An arginine projects from a helix of the target, a bacterial antibiotic biosynthesis monooxygenase, offering a binder both a positive charge and a long stem to pack against. Around it lie small, greasy and acidic side chains. The starting design was a helical minibinder of 64 residues. All structures and outcomes described here came from a prediction model rather than from measurement, and real binding may differ.

Target sequence: MMTVVTHATLREGAEPEWDAAMRQRLMSVQGRAGFVRSQLLIPLDEPNGRVIIGTWLSRADWEAWHGDEAFCETRQRLDGLQEAPSETTWYEIITDYAPPGITQVAEKVVDRGRETARSIVGRLRGQQQA

Starting binder sequence: GLTPKQRDWVTELFEFYLQDARREDPGASDAGARARAEDYLRDYAKRYLSPEDLEEAFRLVRQQ

Modelled complex:
Amino acid sequence: MMTVVTHATLREGAEPEWDAAMRQRLMSVQGRAGFVRSQLLIPLDEPNGRVIIGTWLSRADWEAWHGDEAFCETRQRLDGLQEAPSETTWYEIITDYAPPGITQVAEKVVDRGRETARSIVGRLRGQQQA
Amino acid sequence: GLTPKQRDWVTELFEFYLQDARREDPGASDAGARARAEDYLRDYAKRYLSPEDLEEAFRLVRQQ
Repeated sequence: MMTVVTHATLREGAEPEWDAAMRQRLMSVQGRAGFVRSQLLIPLDEPNGRVIIGTWLSRADWEAWHGDEAFCETRQRLDGLQEAPSETTWYEIITDYAPPGITQVAEKVVDRGRETARSIVGRLRGQQQA
Repeated sequence: GLTPKQRDWVTELFEFYLQDARREDPGASDAGARARAEDYLRDYAKRYLSPEDLEEAFRLVRQQ
């Protein structure tokens, strides 16, 4: 399995428009061959920054997705909202720990939506727990 | 007030948050799912909208 990390710096004021377009792209990849999961992140010290972490079975599957018309159309929409071209790095996964299935995890994680109480909130300034 | 671009991304992101809420709890009522989507929208949009514009954003998405 492979992790792809993409880093982008957005033009000031373009963040919500870019975030909406990127959500559309990330929704369109759901269920594709070789896709496992993705995350869209804002670096805590870089408000105009974005990081996309994608997990794929192979680089070939990721490259095939980049040939899709839907991906290309979203790319045009995102063009001009960034300060510079994105930077992409590919990693082989050698260790991958994940929580168990959704059902049992939901009780521990979701309640905090507000998880102001404990997990993410207050005390967890530099770290998250699943 | 909200600019045309702000109305567009508010609407688009709320629709995605509503999809997220329904996926996370498929048994939720429509009102419950929408309330959760509003919480997600508030947490995000407060970064970019004034308090007054945020209130207008909620009026906008509640008319749908």

In the starting model, the binder's first helix lay along the target from Pro16 past that arginine, Arg23, to Met27, while its second helix reached the target's Glu15, Pro16, Asp19 and Arg50. Each variant was compared with the parent sequence, meaning the best design up to that point. Edits always refer to the binder.

The first variant combined Tyr17Thr and Tyr48His. Tyr17 had rested against the target's Arg23, and Tyr48 had packed on the target's Glu15 and Pro16 while hydrogen bonding to its Arg50. Swapped into the parent sequence, the pair severely impaired predicted binding. The model could not place the binder reliably, perhaps because both helices had given up a large aromatic contact at once.

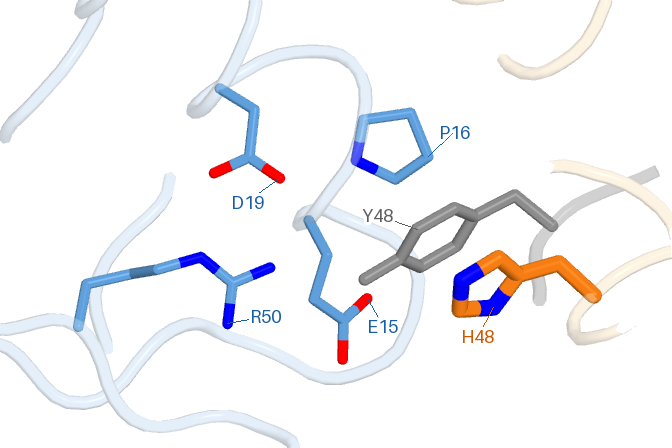
Tyr48His near the target's Glu15, Pro16, Asp19 and Arg50, with the old side chain gray, the new one orange and target residues blue, as in all close-ups. Dashes in these pictures mark polar contacts in a single prediction; the description keeps to bonds found in a majority of the models.

Lys5Tyr and Tyr48Phe came next, changing a lysine that grazed the target's Glu17 and the tyrosine bonded to its Arg50. In predicted binding, the parent sequence held a large advantage. No dependable pose emerged. Phenylalanine keeps the ring but lacks the hydroxyl, so the bond to Arg50 may matter, although Lys5Tyr could share the blame.

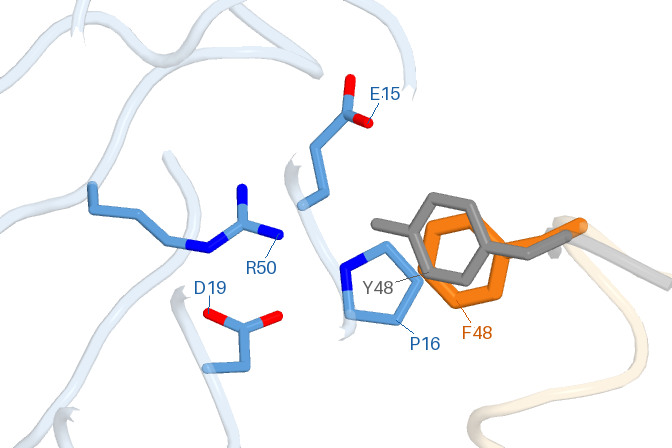
Tyr48Phe, overlaid on the parent pose, beside the target's Glu15, Pro16, Asp19 and Arg50.

Phe16Met and Gln19Tyr altered the first helix, where Phe16 had covered the target's Arg23, Gln24 and Met27, and Gln19 had only brushed Met27. Applied together, they favored binding in the model and were carried forward. The binder's Met16 kept the packing and added a backbone hydrogen bond to the target's Arg23, while its Tyr19 settled against Met27. A flexible methionine may fit this surface more closely than a rigid ring, and tyrosine offers a broader face than glutamine.

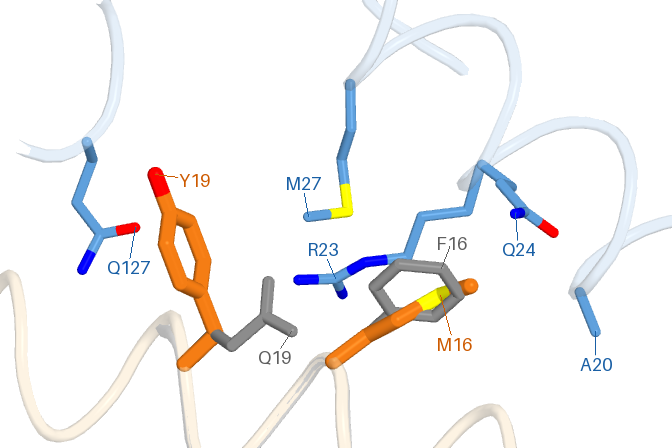
Phe16Met and Gln19Tyr with the target's Ala20, Arg23, Gln24 and Met27, the old binder overlaid on the new pose.

Trp9Leu and Leu13Phe changed residues that sat on the target's Pro16 and Ala20, respectively. This variant was predicted to bind far better and became the parent sequence. Leu9 touched the target's Pro16 and Glu17, and Phe13 spread across its Pro16, Asp19 and Ala20. The binder's Arg47 also reached the target's Ile42, though its Glu12 and Tyr44 lost some packing. Moving the aromatic bulk one turn along the helix probably put it where the small alanine left room.

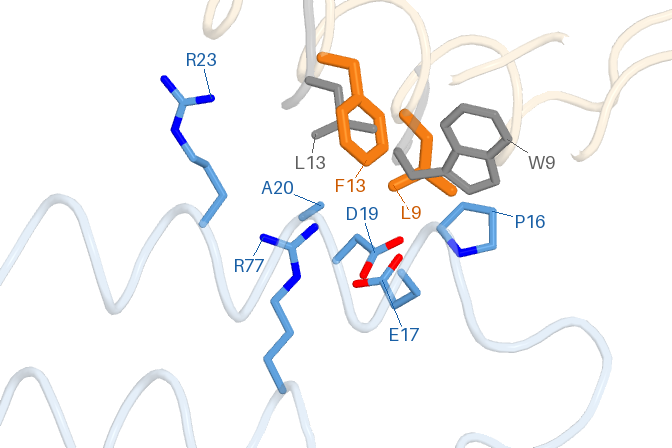
Leu13Phe and Trp9Leu around the target's Pro16, Glu17, Asp19 and Ala20.

Lys5Arg was accompanied by Tyr40Gly and Phe58Leu. Lys5 had made glancing contact with the target's Glu17, and the other two had no lasting contact. The model suggested higher affinity than before, and all three were kept. The pose shifted, Leu9 left the target's Pro16, and Arg5 formed a salt bridge with its Glu17 despite the like charge of its Arg77 nearby. That bridge is a plausible source of the gain, but the other edits may have helped reposition the binder.

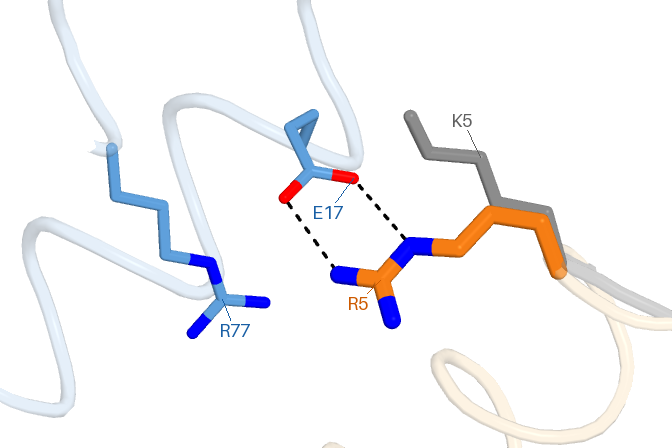
Lys5Arg near the target's Glu17 and Arg77, the old binder overlaid on the new pose.

Glu12Arg reversed the charge of a residue salt bridged to the target's Arg77, and Gly27Asp changed a loop position clear of the target. Carrying both, the binder was expected to attach less firmly. The pose moved, and its Met16 traded the target's Gln24 for Ala20. Arg12 now sat near the target's Arg77, so repulsion in place of attraction is the likely explanation.

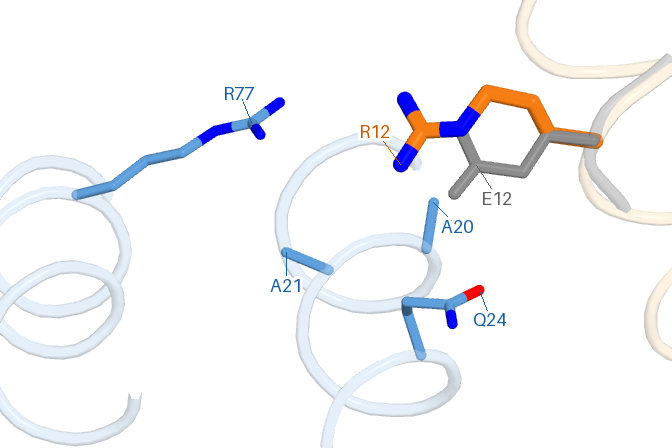
Glu12Arg with the target's Ala20, Ala21, Gln24 and Arg77.

Asp8Glu, Thr11Arg and Glu15Pro all fell at first-helix positions without a steady hold on the target. Introduced into the parent sequence, they boosted predicted binding and were retained. None of the new side chains engaged the target, but the pose shifted and the binder's Met16 regained its backbone hydrogen bond to the target's Arg23, which had lapsed along the way. Proline tends to bend a helix and may have adjusted the fit, though the contacts leave the cause open.

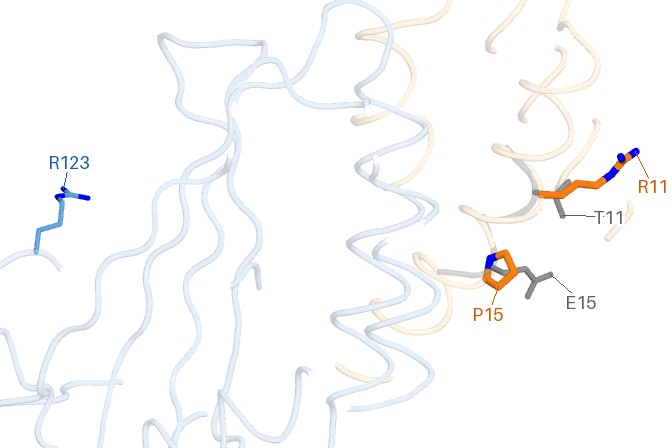
Glu15Pro and Thr11Arg, shown with the target's Arg123.

Arg5Lys, Glu12Leu and Met16Phe changed the binder's salt bridges to the target's Glu17 and Arg77 and its contact along Arg23, Gln24 and Met27. The computed comparison went heavily to the parent sequence. Lys5 still paired with Glu17, but Leu12 found no partner, and Phe16 packed without the backbone hydrogen bond. The binder's own Arg23 also lost a hydrogen bond to the target's Gln30. These polar losses probably outweighed the preserved packing.

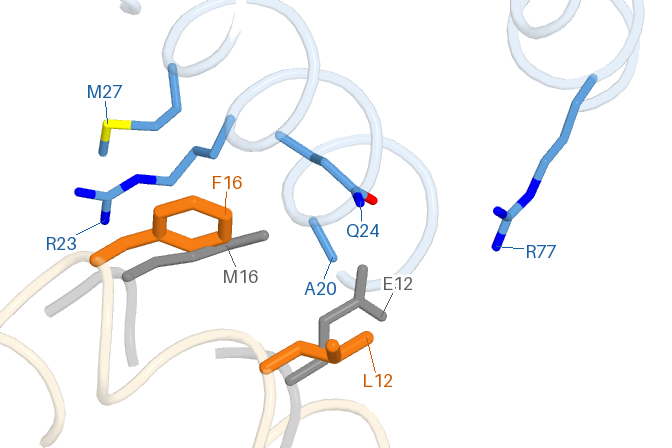
Met16Phe and Glu12Leu with the target's Ala20, Arg23, Gln24, Met27 and Arg77.

Arg5Asn and Leu9Arg replaced the residues that met the target's Glu17, while Arg47Val shortened the one lying on its Ile42. Together they strongly disfavored binding in the prediction. With the pose uncertain, the contacts offered no explanation, but asparagine cannot form a salt bridge and valine has little of arginine's reach.

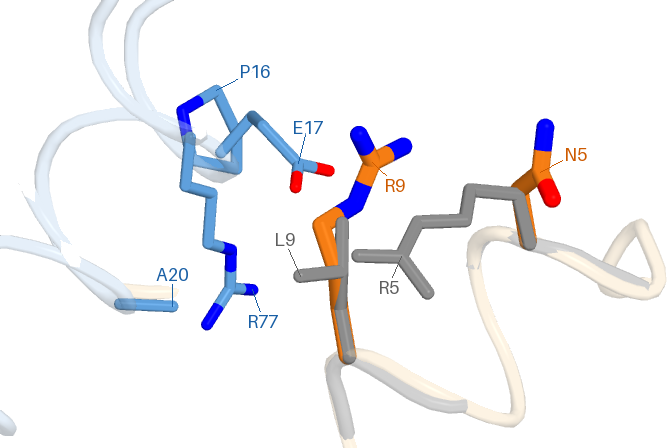
Leu9Arg and Arg5Asn, overlaid on the parent pose, near the target's Pro16, Glu17, Ala20 and Arg77.

The next variant carried Phe13Tyr, Tyr17Leu and Asp20Ser. Phe13 had covered the target's Pro16, Asp19 and Ala20. Tyr17 by then both packed on and hydrogen bonded to the target's Arg23, and Asp20 formed a salt bridge with it. The variant was modelled as binding much worse. Tyr13 gained hydrogen bonds to the target backbone at Pro16 and Ala20, but Leu17 scarcely reached the arginine, Ser20 lost it, and Met16's backbone bond disappeared. The new bonds apparently could not make up for releasing the target's Arg23.

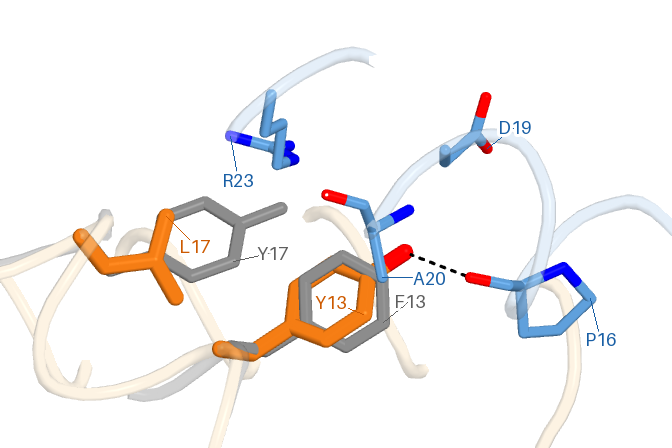
Phe13Tyr and Tyr17Leu with the target's Pro16, Asp19, Ala20 and Arg23.

Met16Leu changed the residue spanning the target's Arg23, Gln24 and Met27, while Tyr44Phe and Tyr48Phe removed hydroxyls from residues hydrogen bonded to its Asp19 and Arg50. The model put affinity far lower than before and gave no trustworthy pose. The second helix may need those hydroxyls to register against the charged target residues, though their effect was not separated from that of Met16Leu.

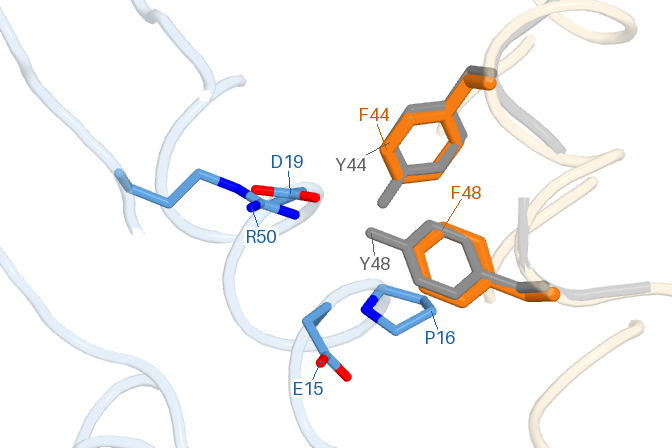
Tyr48Phe and Tyr44Phe, overlaid on the parent pose, beside the target's Glu15, Pro16, Asp19 and Arg50.

Arg5Asp, Met16Phe and Tyr19Asn altered the partner of the target's Glu17 and both residues packed on its Met27. With these edits, the binder was predicted to hold much less firmly, and its placement was uncertain. Aspartate would be expected to repel Glu17, and asparagine offers little nonpolar surface to a methionine.

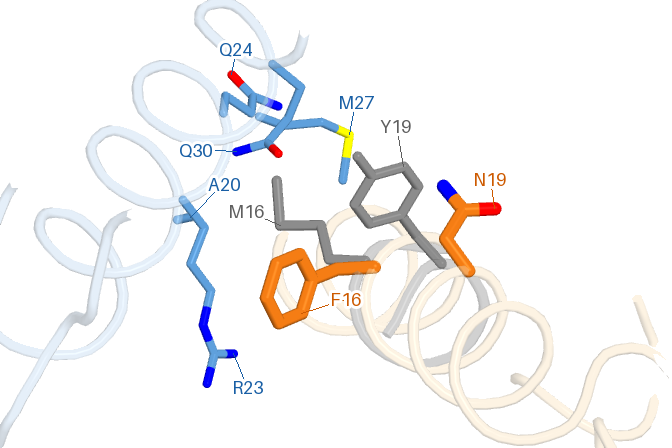
Met16Phe and Tyr19Asn near the target's Arg23, Gln24, Met27 and Gln30.

Tyr17Ser, Tyr19His and Tyr44Arg replaced tyrosines that touched the target's Arg23, Met27 and Asp19, respectively. The substitutions sharply impaired computed binding, leaving no reliable pose. Although arginine could in principle pair with Asp19, the loss of so much ring surface probably dominated.

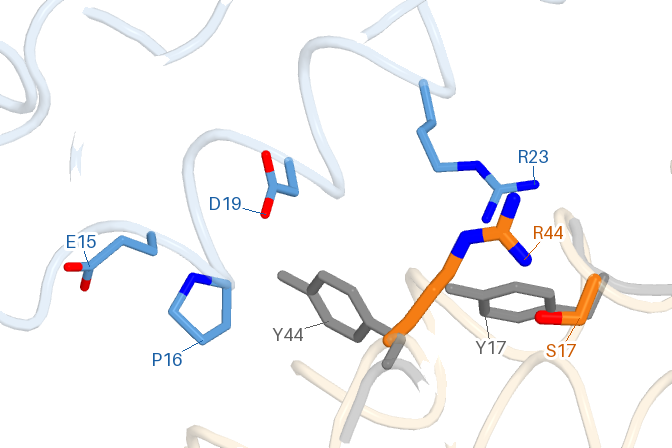
Tyr44Arg and Tyr17Ser, overlaid on the parent pose, with the target's Glu15, Pro16, Asp19 and Arg23.

Glu12Trp and Met16Trp put large rings in place of the residues bonded to the target's Arg77 and Arg23. The predicted advantage lay with the parent sequence by a wide margin. Both tryptophans found contacts, Trp12 on the target's Ala20, Gln24 and Met27, and Trp16 on its Arg23, Leu26 and Met27. However, the pose shifted, the salt bridges from the binder's Glu12 and Asp20 were gone, and its Leu9 and Phe13 lost packing. The added bulk seems to have displaced the helix from its anchors.

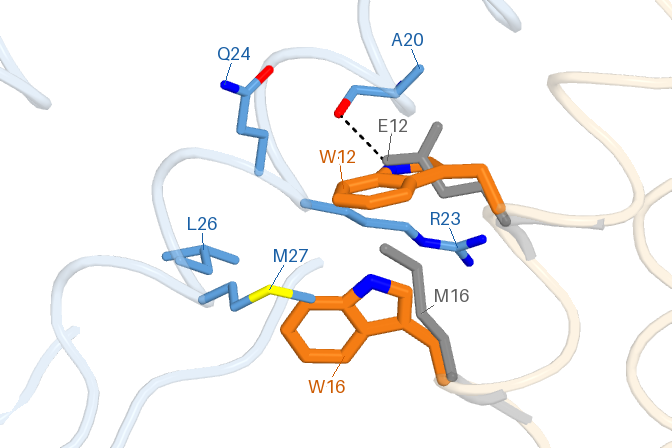
Met16Trp and Glu12Trp with the target's Ala20, Arg23, Gln24, Leu26 and Met27, the old binder overlaid on the new pose.

Arg5Lys, Leu9Trp and Met16Phe restored starting residues at positions that had been contacting the target's Glu17 and its Arg23, Gln24 and Met27. Applied to the parent sequence, they markedly disfavored predicted binding. Trp9 returned to the target's Pro16 and Phe16 packed broadly, but Lys5 only skimmed Glu17 and the backbone bond to the target's Arg23 was absent. Again, aromatic packing appeared a poor substitute for specific polar contacts.

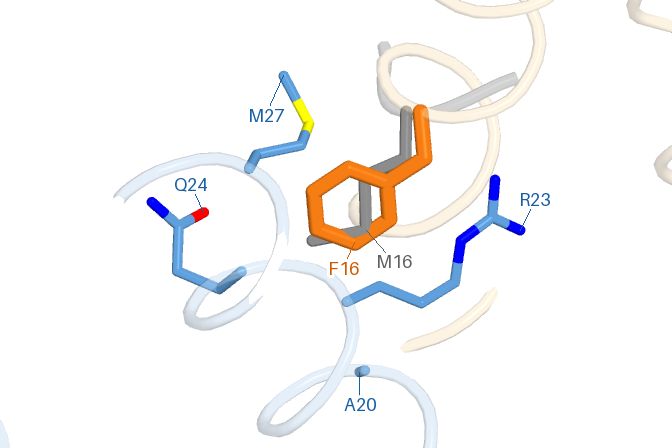
Met16Phe with the target's Ala20, Arg23, Gln24 and Met27.

Leu9Met, Met16Tyr and Arg47Lys changed residues resting on the target's Glu17, its Arg23 to Met27 stretch and its Ile42. This variant was expected to bind far worse, and the model did not settle on a pose. Since the edits at positions 9 and 47 were conservative, the ring at 16 is a reasonable but unproven suspect.

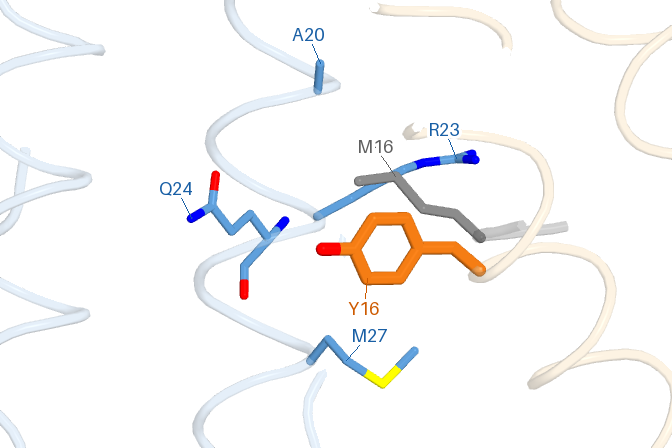
Met16Tyr beside the target's Ala20, Arg23, Gln24 and Met27.

Glu12Asp shortened the acid paired with the target's Arg77, and Arg23Leu removed the binder arginine that hydrogen bonded to the target's Gln30. The model suggested a steep fall in affinity, with no convincing placement. Aspartate keeps the charge but may not reach far enough, and leucine's side chain cannot hydrogen bond.

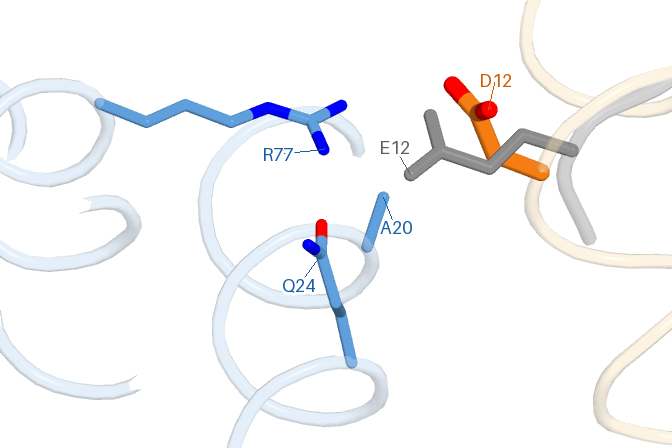
Glu12Asp, overlaid on the parent pose, near the target's Ala20, Gln24 and Arg77.

Arg5Gln and Leu9Glu changed both residues facing the target's Glu17, and Tyr44Trp enlarged the one bonded to its Asp19. Carrying these, the binder was computed to attach far less firmly, and its pose was unresolved. Removing a positive charge and adding a negative one beside Glu17 was probably unfavorable, and tryptophan lacks tyrosine's hydroxyl.

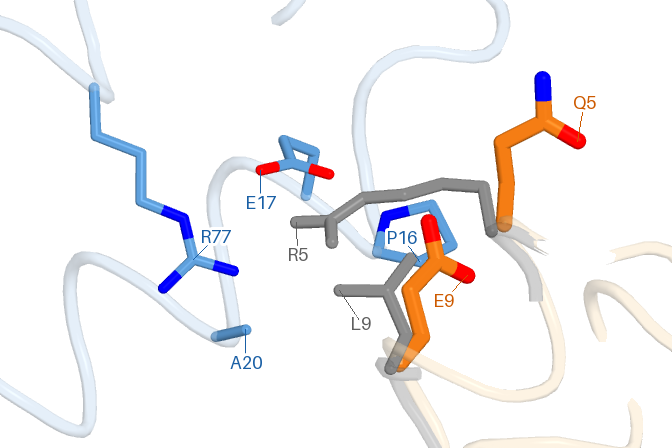
Leu9Glu and Arg5Gln, overlaid on the parent pose, with the target's Pro16, Glu17, Ala20 and Arg77.

Met16Leu was paired with Leu54Arg. Met16 had lain across the target's Arg23, Gln24 and Met27, while Leu54, in the third helix, had no steady contact. Swapped into the parent sequence, they weakened predicted binding. Leu16 kept the packing and the binder's Tyr19 reached the target's Gln30, but the backbone hydrogen bond to the target's Arg23 was missing. Branched leucine may seat the helix less well, or Arg54 may have disturbed the binder's own fold.

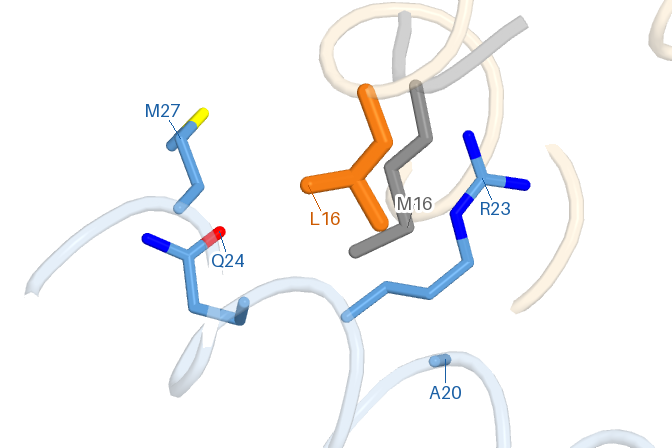
Met16Leu with the target's Ala20, Arg23, Gln24 and Met27.

The best design overall was the parent sequence established by the seventh variant, carrying Lys5Arg, Asp8Glu, Trp9Leu, Thr11Arg, Leu13Phe, Glu15Pro, Phe16Met, Gln19Tyr, Tyr40Gly and Phe58Leu. It was predicted to bind far better than the starting design, with a confidently modelled interface.

Final binder sequence: GLTPRQRELVREFFPMYLYDARREDPGASDAGARARAEDGLRDYAKRYLSPEDLEEALRLVRQQ

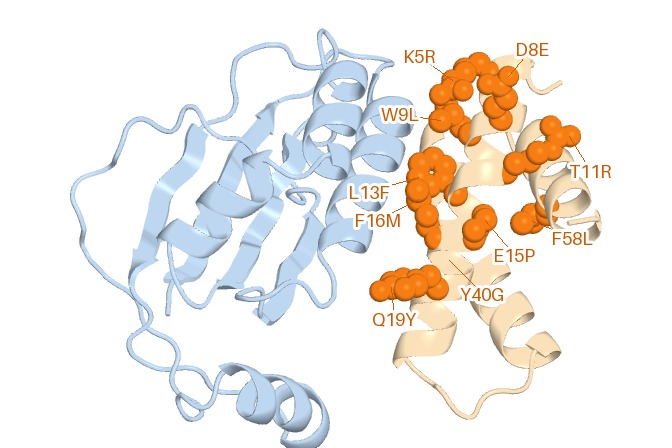
The final complex, with the target pale blue, the binder pale orange and side chains that differ from the start as orange spheres.

The predictions favored a binder that surrounded the target's Arg23 with a flexible methionine at position 16, a tyrosine at 17 and an acid at 20. Along the same helix, they favored phenylalanine at 13 over the target's Pro16, Asp19 and Ala20, a modest leucine at 9, and tyrosine at 19 on the target's Met27. Long polar side chains completed that face, with arginine at 5 for the target's Glu17, glutamate at 12 for its Arg77, and arginine at 23 for its Gln30. On the second helix, the preferred design kept tyrosines at 44 and 48 for the target's Asp19 and Arg50, and arginine at 47 against its Ile42.

The predictions argued against rings at binder position 16, replacing the glutamate at 12, acids facing the target's Glu17, stripping hydroxyls from the interface tyrosines, and trading salt bridges for bulk. Because every variant combined edits, these preferences were better supported as a set than for any single position.